# Swapping side chains on a minibinder for a Vibrio ASCH domain

The target was an ASCH domain-containing protein from Vibrio.

Target sequence: MQEIPFTPSNYQKLFKDERSTIRLGERSYYKGEVLLTCRSLELSFISTIREVEITTFGKLDDIHAAMEGFSNLSELKEELRLLYRTEITSADTVTIAYFGES

Starting minibinder: QSAGEIEITSSREPSLDGRSEALVIVRRRRDGEVLAEGRFVLMDAADPEIEARYRRVEAFVRANPEEILRAFARQ

Predicted structure:
């Protein structure tokens, strides 16, 4: 079973408005069951990836932001910049896993 | 979500693949209707920390009942 690790703050967002996760780089996630894990909280729950999208940072839009539980694109991009603590350019690859059954 | 009172319960369940799981069920209090359910993995059934992991799940879901309902209803 595939596994996606989270920080504690991002793990708690899964229980609020977050319906997807965006990861820097090309990741090998696939549709199906997934274990969503926060090791520091010692919590792992079973969810489902319903779709995987591979795109670039520059192609993210307000729909992507809403799926991540943000009010707008600027807030999403600032959070990603803080999370990775590196310069992210428009050409950088990102992988998006969407959770839940449709 | 705050549409009436809810009750959240959890129980330890064995799984067919040898892992121990916590089954979490969210019910509407007035009639007992199941509104959502989900599973946490507690690790290998032989893990000596299995009881502590279950209590951590129990504490988490009891502290966050409406959040658990929203998250598991989307499953």
């Amino acid at each position: 079973m595939q596994e996606i690790p989270f920080t504690p703050s991002n793990y708690q967002k899964l229980f609020k408005d977050e319906r997807s996760t965006i990861r820097l780089g090309e990741r090998s996630y696939y549709k199906g069951e997934v274990l969503l894990t926060c090791r520091s909280l010692e919590l792992s729950f079973i969810s489902t990836i319903r779709e995987v999208e591979i795109t670039t940072f520059g192609k993210l839009d307000d729909i992507h932001a809403a799926m991540e539980g943000f009010s707008n694109l600027s807030e999403l991009k600032e959070e990603l910049r803080l999370l990775y603590r590196t310069e992210i350019t428009s050409a950088d690859t990102v992988t998006i896993a969407y959770f839940g059954e449709s | 979500q705050s549409a009436g009172e809810i009750e959240i319960t959890s129980s330890r369940e064995p799984s067919l693949d040898g892992r121990s799981e916590a089954l979490v069920i969210v019910r509407r209090r007035r009639d007992g209707e199941v509104l959502a359910e989900g599973r946490f993995v507690l690790m290998d059934a032989a893990d000596p920390e299995i009881e502590a992991r279950y209590r951590r799940v129990e504490a988490f879901v009891r502290a966050n009942p409406e959040e658990i309902l929203r998250a598991f209803a989307r499953q």

Every structure and binding outcome here came from a computed prediction, with nothing measured.

1. Per the model, Ala52Arg with Arg70Asn moved binding upward from the start. On the binder's first helix, Ala52 had no lasting target contact, whereas arginine formed a salt bridge with the target's Glu42. On the second helix, Arg70 had grazed the target's Phe15 and Lys16, and asparagine made no consistent contact. The new charge pair may have helped, as may removing a positive charge near Lys16. This mutant became the working design.

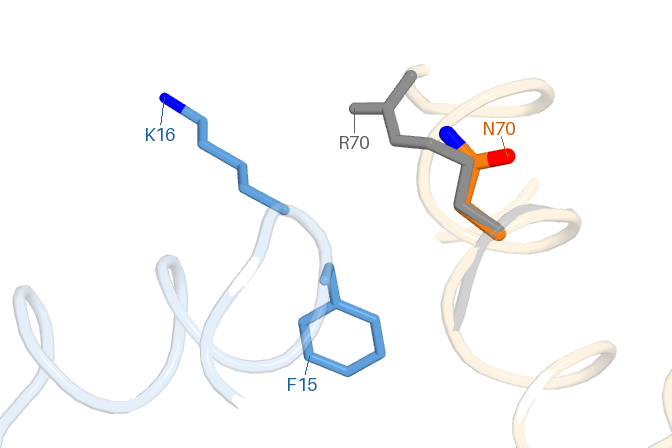
Arg70Asn beside the target's Phe15 and Lys16, with the old side chain gray, the new one orange and target residues blue. The close-ups each come from a single predicted structure, whose polar contacts are dashed; the discussion ignores those that don't recur across predictions.

2. My read of the prediction for Glu66Leu: probably a gain in affinity. Neither residue at this second-helix position held on to the target, so the contacts offered no explanation. Leucine joined the working design.

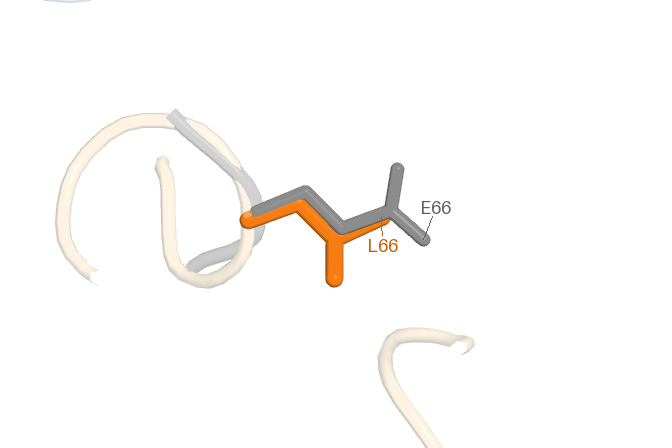
Glu66Leu, with no target residue near enough to draw.

3. The Val61Ile and Ala71Asp mutant lost much of its predicted affinity. Val61, on the first helix, had no regular target contact, but Ala71, on the second, had rested against the target's Phe15. The model could not place the mutant reliably. A carboxylate pressed against that greasy ring was my main suspect, though isoleucine could have contributed. Neither swap was kept.

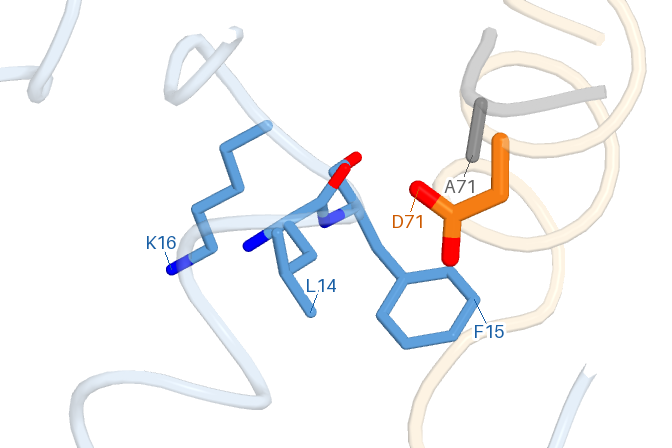
Ala71Asp laid onto the earlier design's pose, near the target's Leu14, Phe15 and Lys16.

4. Given Arg53Tyr and Arg74Leu, the model expected greatly diminished binding. Arg53, on the first helix, had only brushed the target's Glu42. Arg74, on the second, had leaned on the target's Arg19 and hydrogen-bonded to the backbone of Leu14, Lys16 and Glu101. Leucine cannot make side-chain hydrogen bonds, but with no trustworthy pose I couldn't divide the blame. Both were dropped.

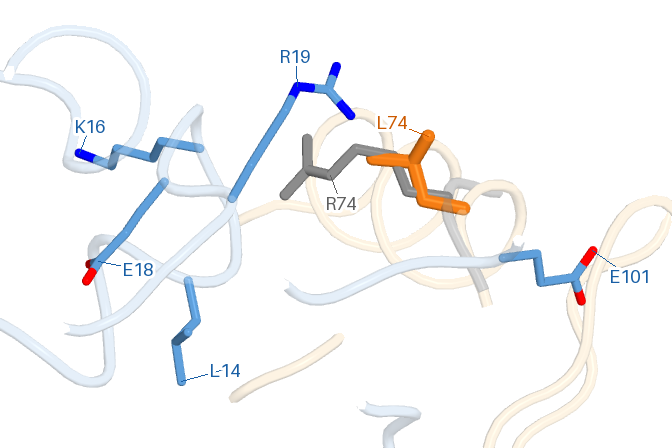
Arg74Leu with the target's Leu14, Lys16, Glu18, Arg19 and Glu101.

5. After Glu21Gln and Val57Thr, modelled binding moved neither up nor down. Binder position 21, on the second strand, still skimmed the target's Ile46, and position 57, on the first helix, still skimmed Leu43. The binder's Arg53 gained packing and a hydrogen bond with Glu42, to no evident benefit. Such light contacts apparently tolerated replacements of similar shape. The working design stayed put.

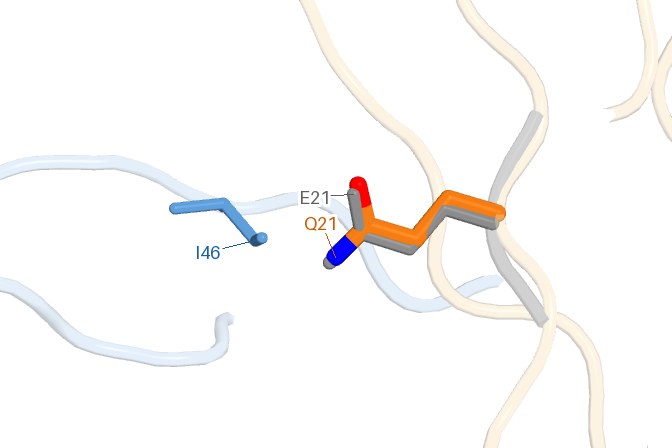
Glu21Gln next to the target's Ile46.

6. For Arg56Lys with Ala71Leu, I read the prediction as a probable loss in affinity. Arg56, on the first helix, had hydrogen-bonded to the backbone of the target's Leu41; lysine instead lay against Glu42 and formed a salt bridge. Leu71 kept alanine's contact with Phe15 and also reached Phe45. Perhaps arginine's hydrogen bond was worth more than these additions, but neither swap was tested alone, and neither was kept.

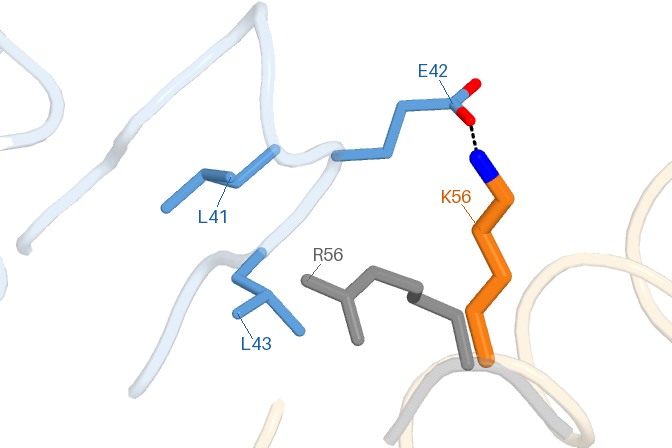
Arg56Lys with the target's Leu41, Glu42 and Leu43.

7. The mutant carrying Glu67Arg and Ala71Phe roughly kept its predicted affinity. On the second helix, Glu67 had just reached the target's Phe15, while arginine settled against Phe15 and Lys16. Phe71 spread across Leu14, Phe15 and Phe45. Other contacts appeared too, including a salt bridge from the binder's Arg39 to Glu33, but the binder's Asn70 lost a hydrogen bond it had by then formed to Lys16's backbone, and Gln75 left Ser47. Gains and losses may have cancelled, and the pair was not adopted.

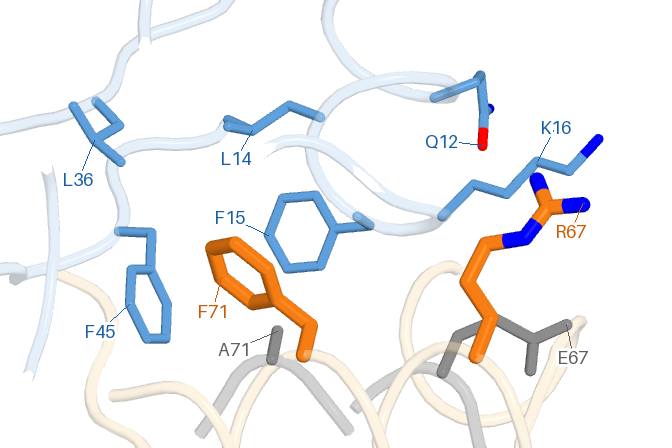
Ala71Phe and Glu67Arg among the target's Gln12, Leu14, Phe15, Lys16, Leu36 and Phe45.

8. With Val41Trp and Phe60Leu, binding was expected to be much weaker. Val41, on the binder's third strand, had sat against the target's Leu35 and Ile46 and paired backbones with Ser44. Phe60, on the first helix, had covered Phe15 and Leu43. No dependable pose emerged. Tryptophan may have crowded the strand pairing, or leucine may have left a hydrophobic gap. Both were discarded.

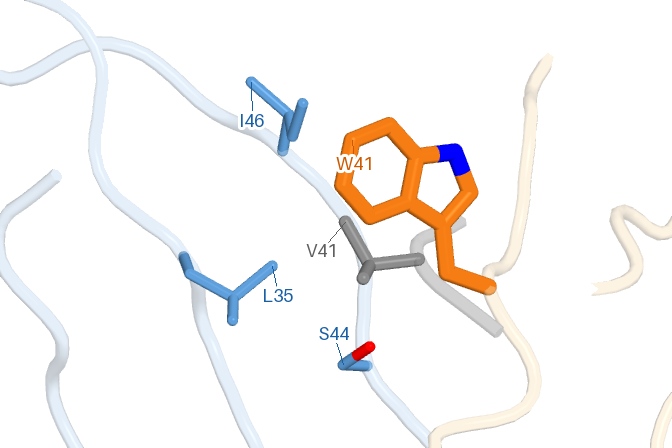
Val41Trp with the target's Leu35, Ser44 and Ile46.

9. Per the model, Ser10Val with Arg53His raised binding. Position 10, on the first strand, had no stable target contact before or after. Histidine turned Arg53's glancing touch on the target's Glu42 into a hydrogen bond to its backbone, and the binder's Arg39 gained a salt bridge with Glu33. These polar contacts might have helped, though an indirect effect of valine was also possible. Both swaps entered the working design.

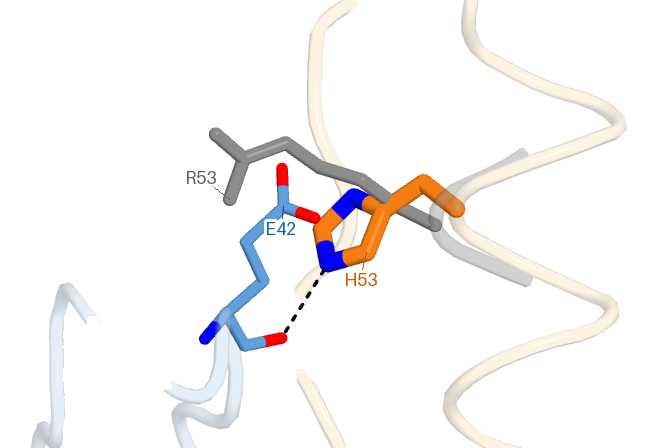
Arg53His beside the target's Glu42.

10. My read on Val57Trp: probably a large loss in predicted affinity. Valine had lightly touched the target's Glu42 and Leu43, and with tryptophan the model found no convincing arrangement. Since threonine had been tolerated, I inferred that there was too little room for a bulky ring. Valine stayed.

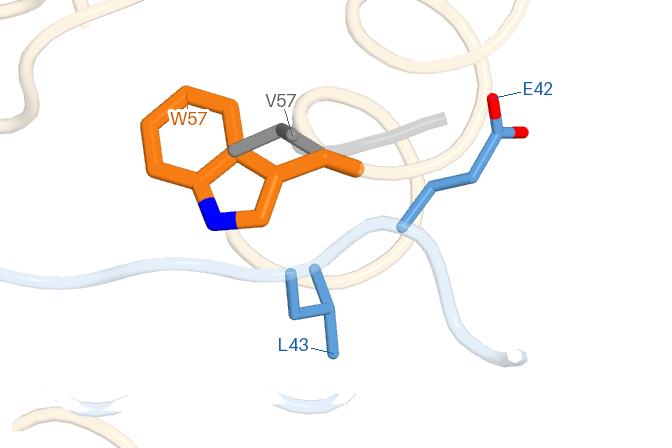
Val57Trp laid onto the earlier design's pose, by the target's Glu42 and Leu43.

11. The Val41Ser mutant lost a great deal of computed affinity. Serine preserved the backbone pairing with the target's Ser44 and the contact with Leu35, but no longer reached Ile46. The binder's Asn70 also lost a hydrogen bond to Phe15's backbone. This lone swap suggested that strand pairing needed a well-fitted hydrophobic side chain alongside it, so valine was retained.

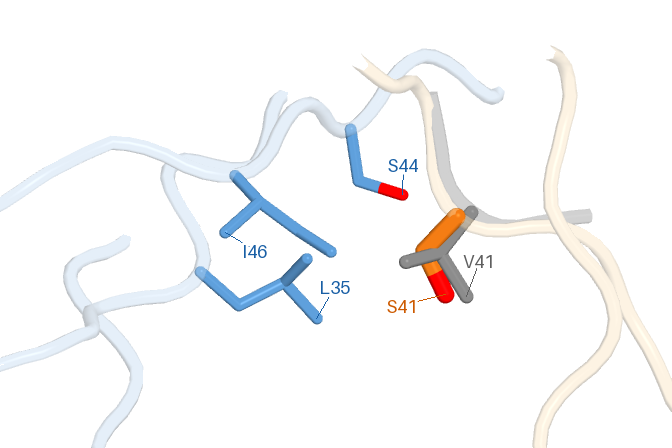
Val41Ser with the target's Leu35, Ser44 and Ile46.

12. Given Asn70Gln and Phe72His, the model expected sharply reduced binding. Asn70 had hydrogen-bonded to the backbone of the target's Phe15 and Lys16, and the longer glutamine found no regular partner. Phe72, on the second helix, had lain against Phe45. In a shifted pose, histidine touched Leu14, Phe45 and Phe99 and made hydrogen bonds with Leu14, Glu18 and Ser47. Meanwhile, the binder's Ala71 came off Phe15 and its Phe40 stopped packing against Ser44. The new contacts seemed a poor trade for the old fit, and the pair was dropped.

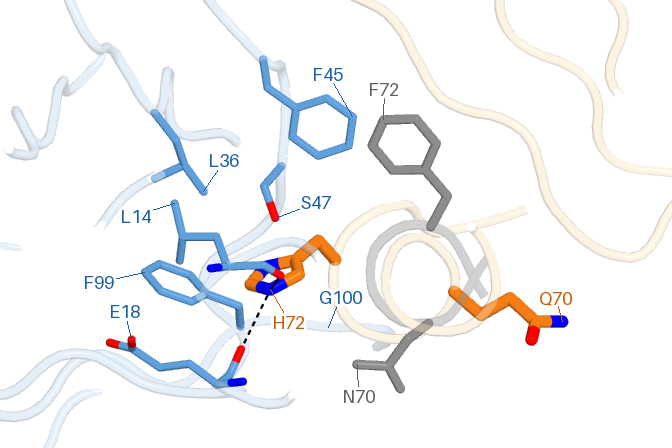
Phe72His and Asn70Gln, with the old binder laid onto the new pose, near the target's Leu14, Glu18, Leu36, Phe45, Ser47, Phe99 and Gly100.

13. After Glu67Lys and Ala71Gly, modelled binding moved steeply downward. Lysine pressed more fully on the target's Phe15 than glutamate had, and the binder's Phe72 also reached that ring. Glycine, lacking alanine's methyl group, only grazed Leu14 and Phe15. It may have cost both packing and helix stability, although lysine's share was unknown. Neither went forward.

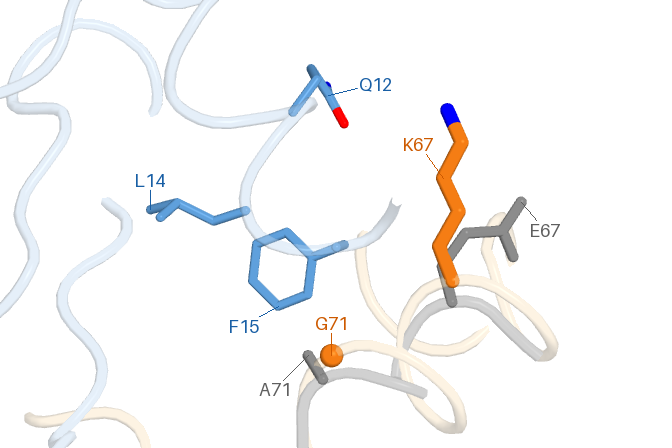
Glu67Lys and Ala71Gly with the target's Gln12, Leu14 and Phe15.

14. I read the prediction for Glu67His as a likely drop in affinity. Histidine turned glutamate's faint touch on the target's Phe15 into real packing, so the contacts didn't account for the loss. Glutamate's charge might have suited the nearby target Lys16, in which case the neutral mutant with Arg67 owed something to Phe71. Glutamate remained.

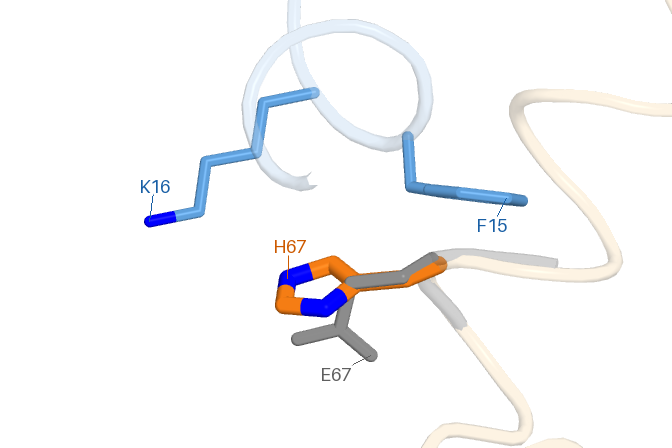
Glu67His beside the target's Phe15 and Lys16.

15. The His53Phe and Phe60Tyr mutant shed much of its predicted affinity. Phenylalanine could not supply histidine's side-chain hydrogen bond to the backbone of the target's Glu42, and tyrosine added a hydroxyl to the ring that had covered Phe15 and Leu43. Either could have hurt, and the pose was too uncertain to say which. Both were set aside.

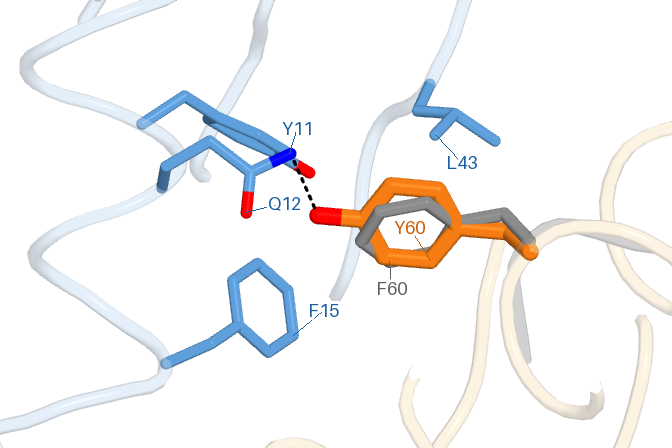
Phe60Tyr among the target's Tyr11, Gln12, Phe15 and Leu43.

16. With Asn70Pro, the model expected far poorer binding. Asparagine's hydrogen bonds to the backbone of the target's Phe15 and Lys16 gave way to packing against Lys16 and a bond from the binder's backbone to Arg19. The binder's Arg56 also stopped packing against Glu42. Proline has no side-chain donor and tends to distort helices, and both probably mattered. Asparagine was kept.

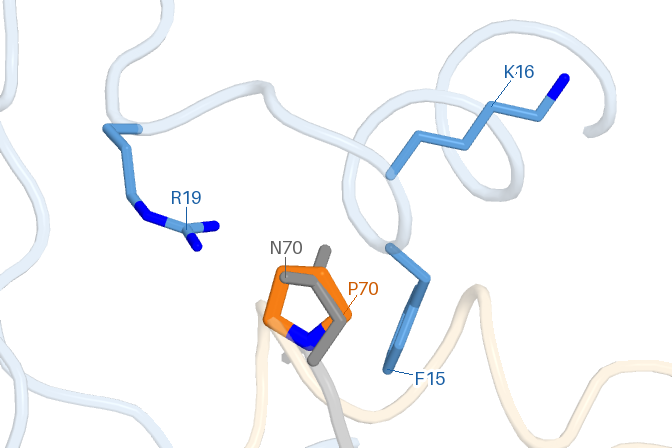
Asn70Pro with the target's Phe15, Lys16 and Arg19.

17. Per the model, Asn70Tyr with Arg74Asp lowered binding. Arg74 had placed its positive charge close to the target's Arg19; aspartate made a salt bridge there instead and kept the backbone pairing with Glu101. The binder's Val57 also closed in on Leu43. But tyrosine gave up asparagine's hydrogen bonds and scarcely reached Arg19, which may have outweighed those gains. The working design was unchanged.

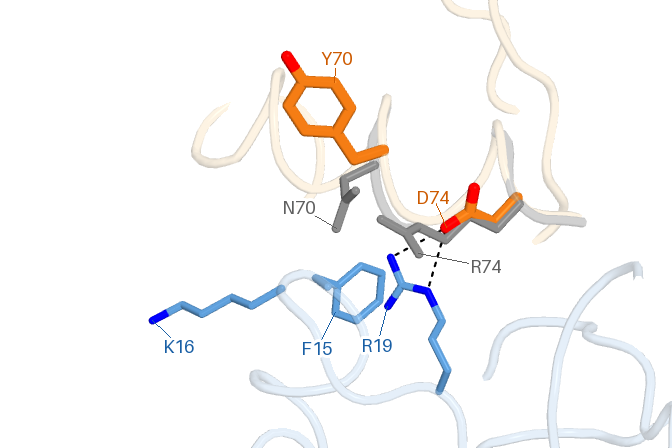
Arg74Asp and Asn70Tyr with the target's Phe15, Lys16 and Arg19.

18. My read of the model on Arg74Ala: probably no real difference. Alanine removed the like-charge pairing with the target's Arg19 while still touching it, and kept the backbone bond to Glu101. The long side chain therefore looked dispensable, hinting that losing arginine was not by itself what sank the Arg53Tyr and Arg74Leu mutant. Arginine stayed.

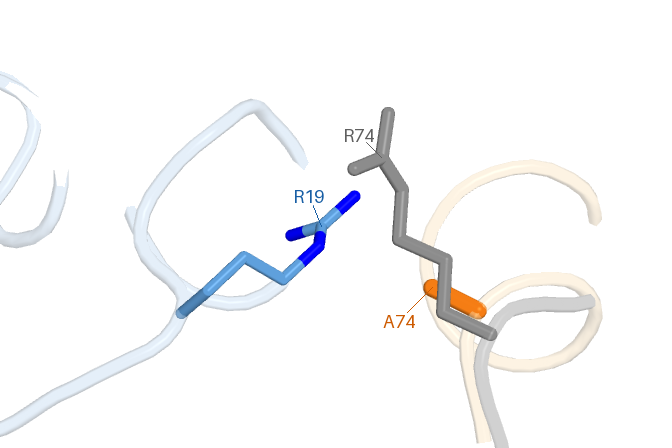
Arg74Ala next to the target's Arg19.

19. The His53Asn mutant lost predicted affinity. Asparagine still hydrogen-bonded to the backbone of the target's Glu42, but the binder's Asn70 lost its bond to Phe15's backbone. The local hydrogen bond alone thus seemed insufficient to explain histidine's advantage; its ring may have helped seat the binder. Histidine was retained.

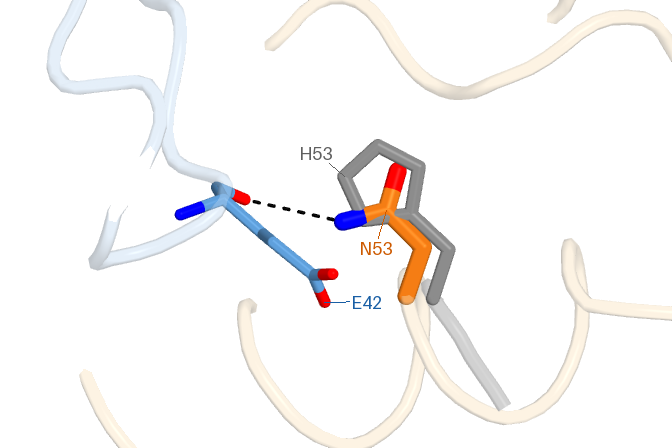
His53Asn beside the target's Glu42.

The best design overall was mutant 9, carrying Ser10Val, Ala52Arg, Arg53His, Glu66Leu and Arg70Asn. It was predicted to bind far better than the start, with a confidently modelled interface.

Final sequence: QSAGEIEITVSREPSLDGRSEALVIVRRRRDGEVLAEGRFVLMDAADPEIERHYRRVEAFVRANPLEILNAFARQ

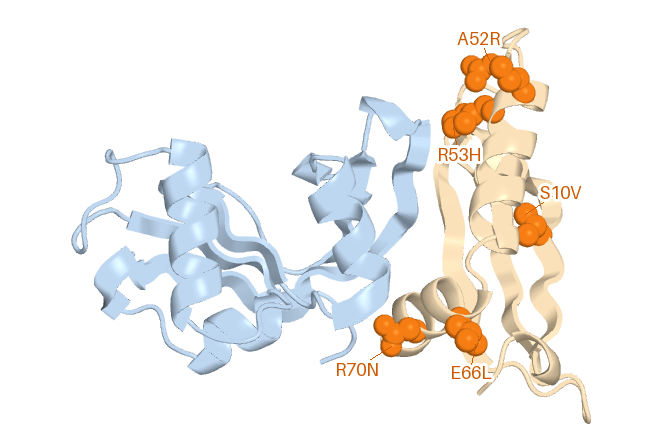
The final complex, with the target pale blue, the binder pale orange and side chains that differ from the start as orange spheres.

For this target, the predictions favored a binder strand paired with the target's Ser44 and Ile46. Along it, the binder's Arg39 met Glu33, Phe40 covered Leu43 through Phe45, and a compact hydrophobic Val41 fitted against Leu35 and Ile46. They also favored nonpolar cover for the target's Phe15, Leu43 and Phe45, supplied by the binder's Phe60, Ile68, Ala71 and Phe72, though swaps at 60, 71 and 72 were never isolated and 68 went untested.

Around that core, the model preferred the binder's Arg52 and Arg56 facing the target's Glu42, His53 bonded to its backbone, and a short polar Asn70 bonded to the backbone of Phe15 and Lys16. Binder position 74 held Glu101 through its backbone and accepted alanine.

The clearest things to avoid, by prediction, were serine at binder position 41, tryptophan at 57 and proline at 70, with milder penalties for asparagine at 53 and histidine at 67. Paired swaps also cast doubt on aspartate or glycine at 71 and on altering Phe60 or Phe72. Extra contacts were a poor guide to predicted affinity when they came at the expense of the existing fit.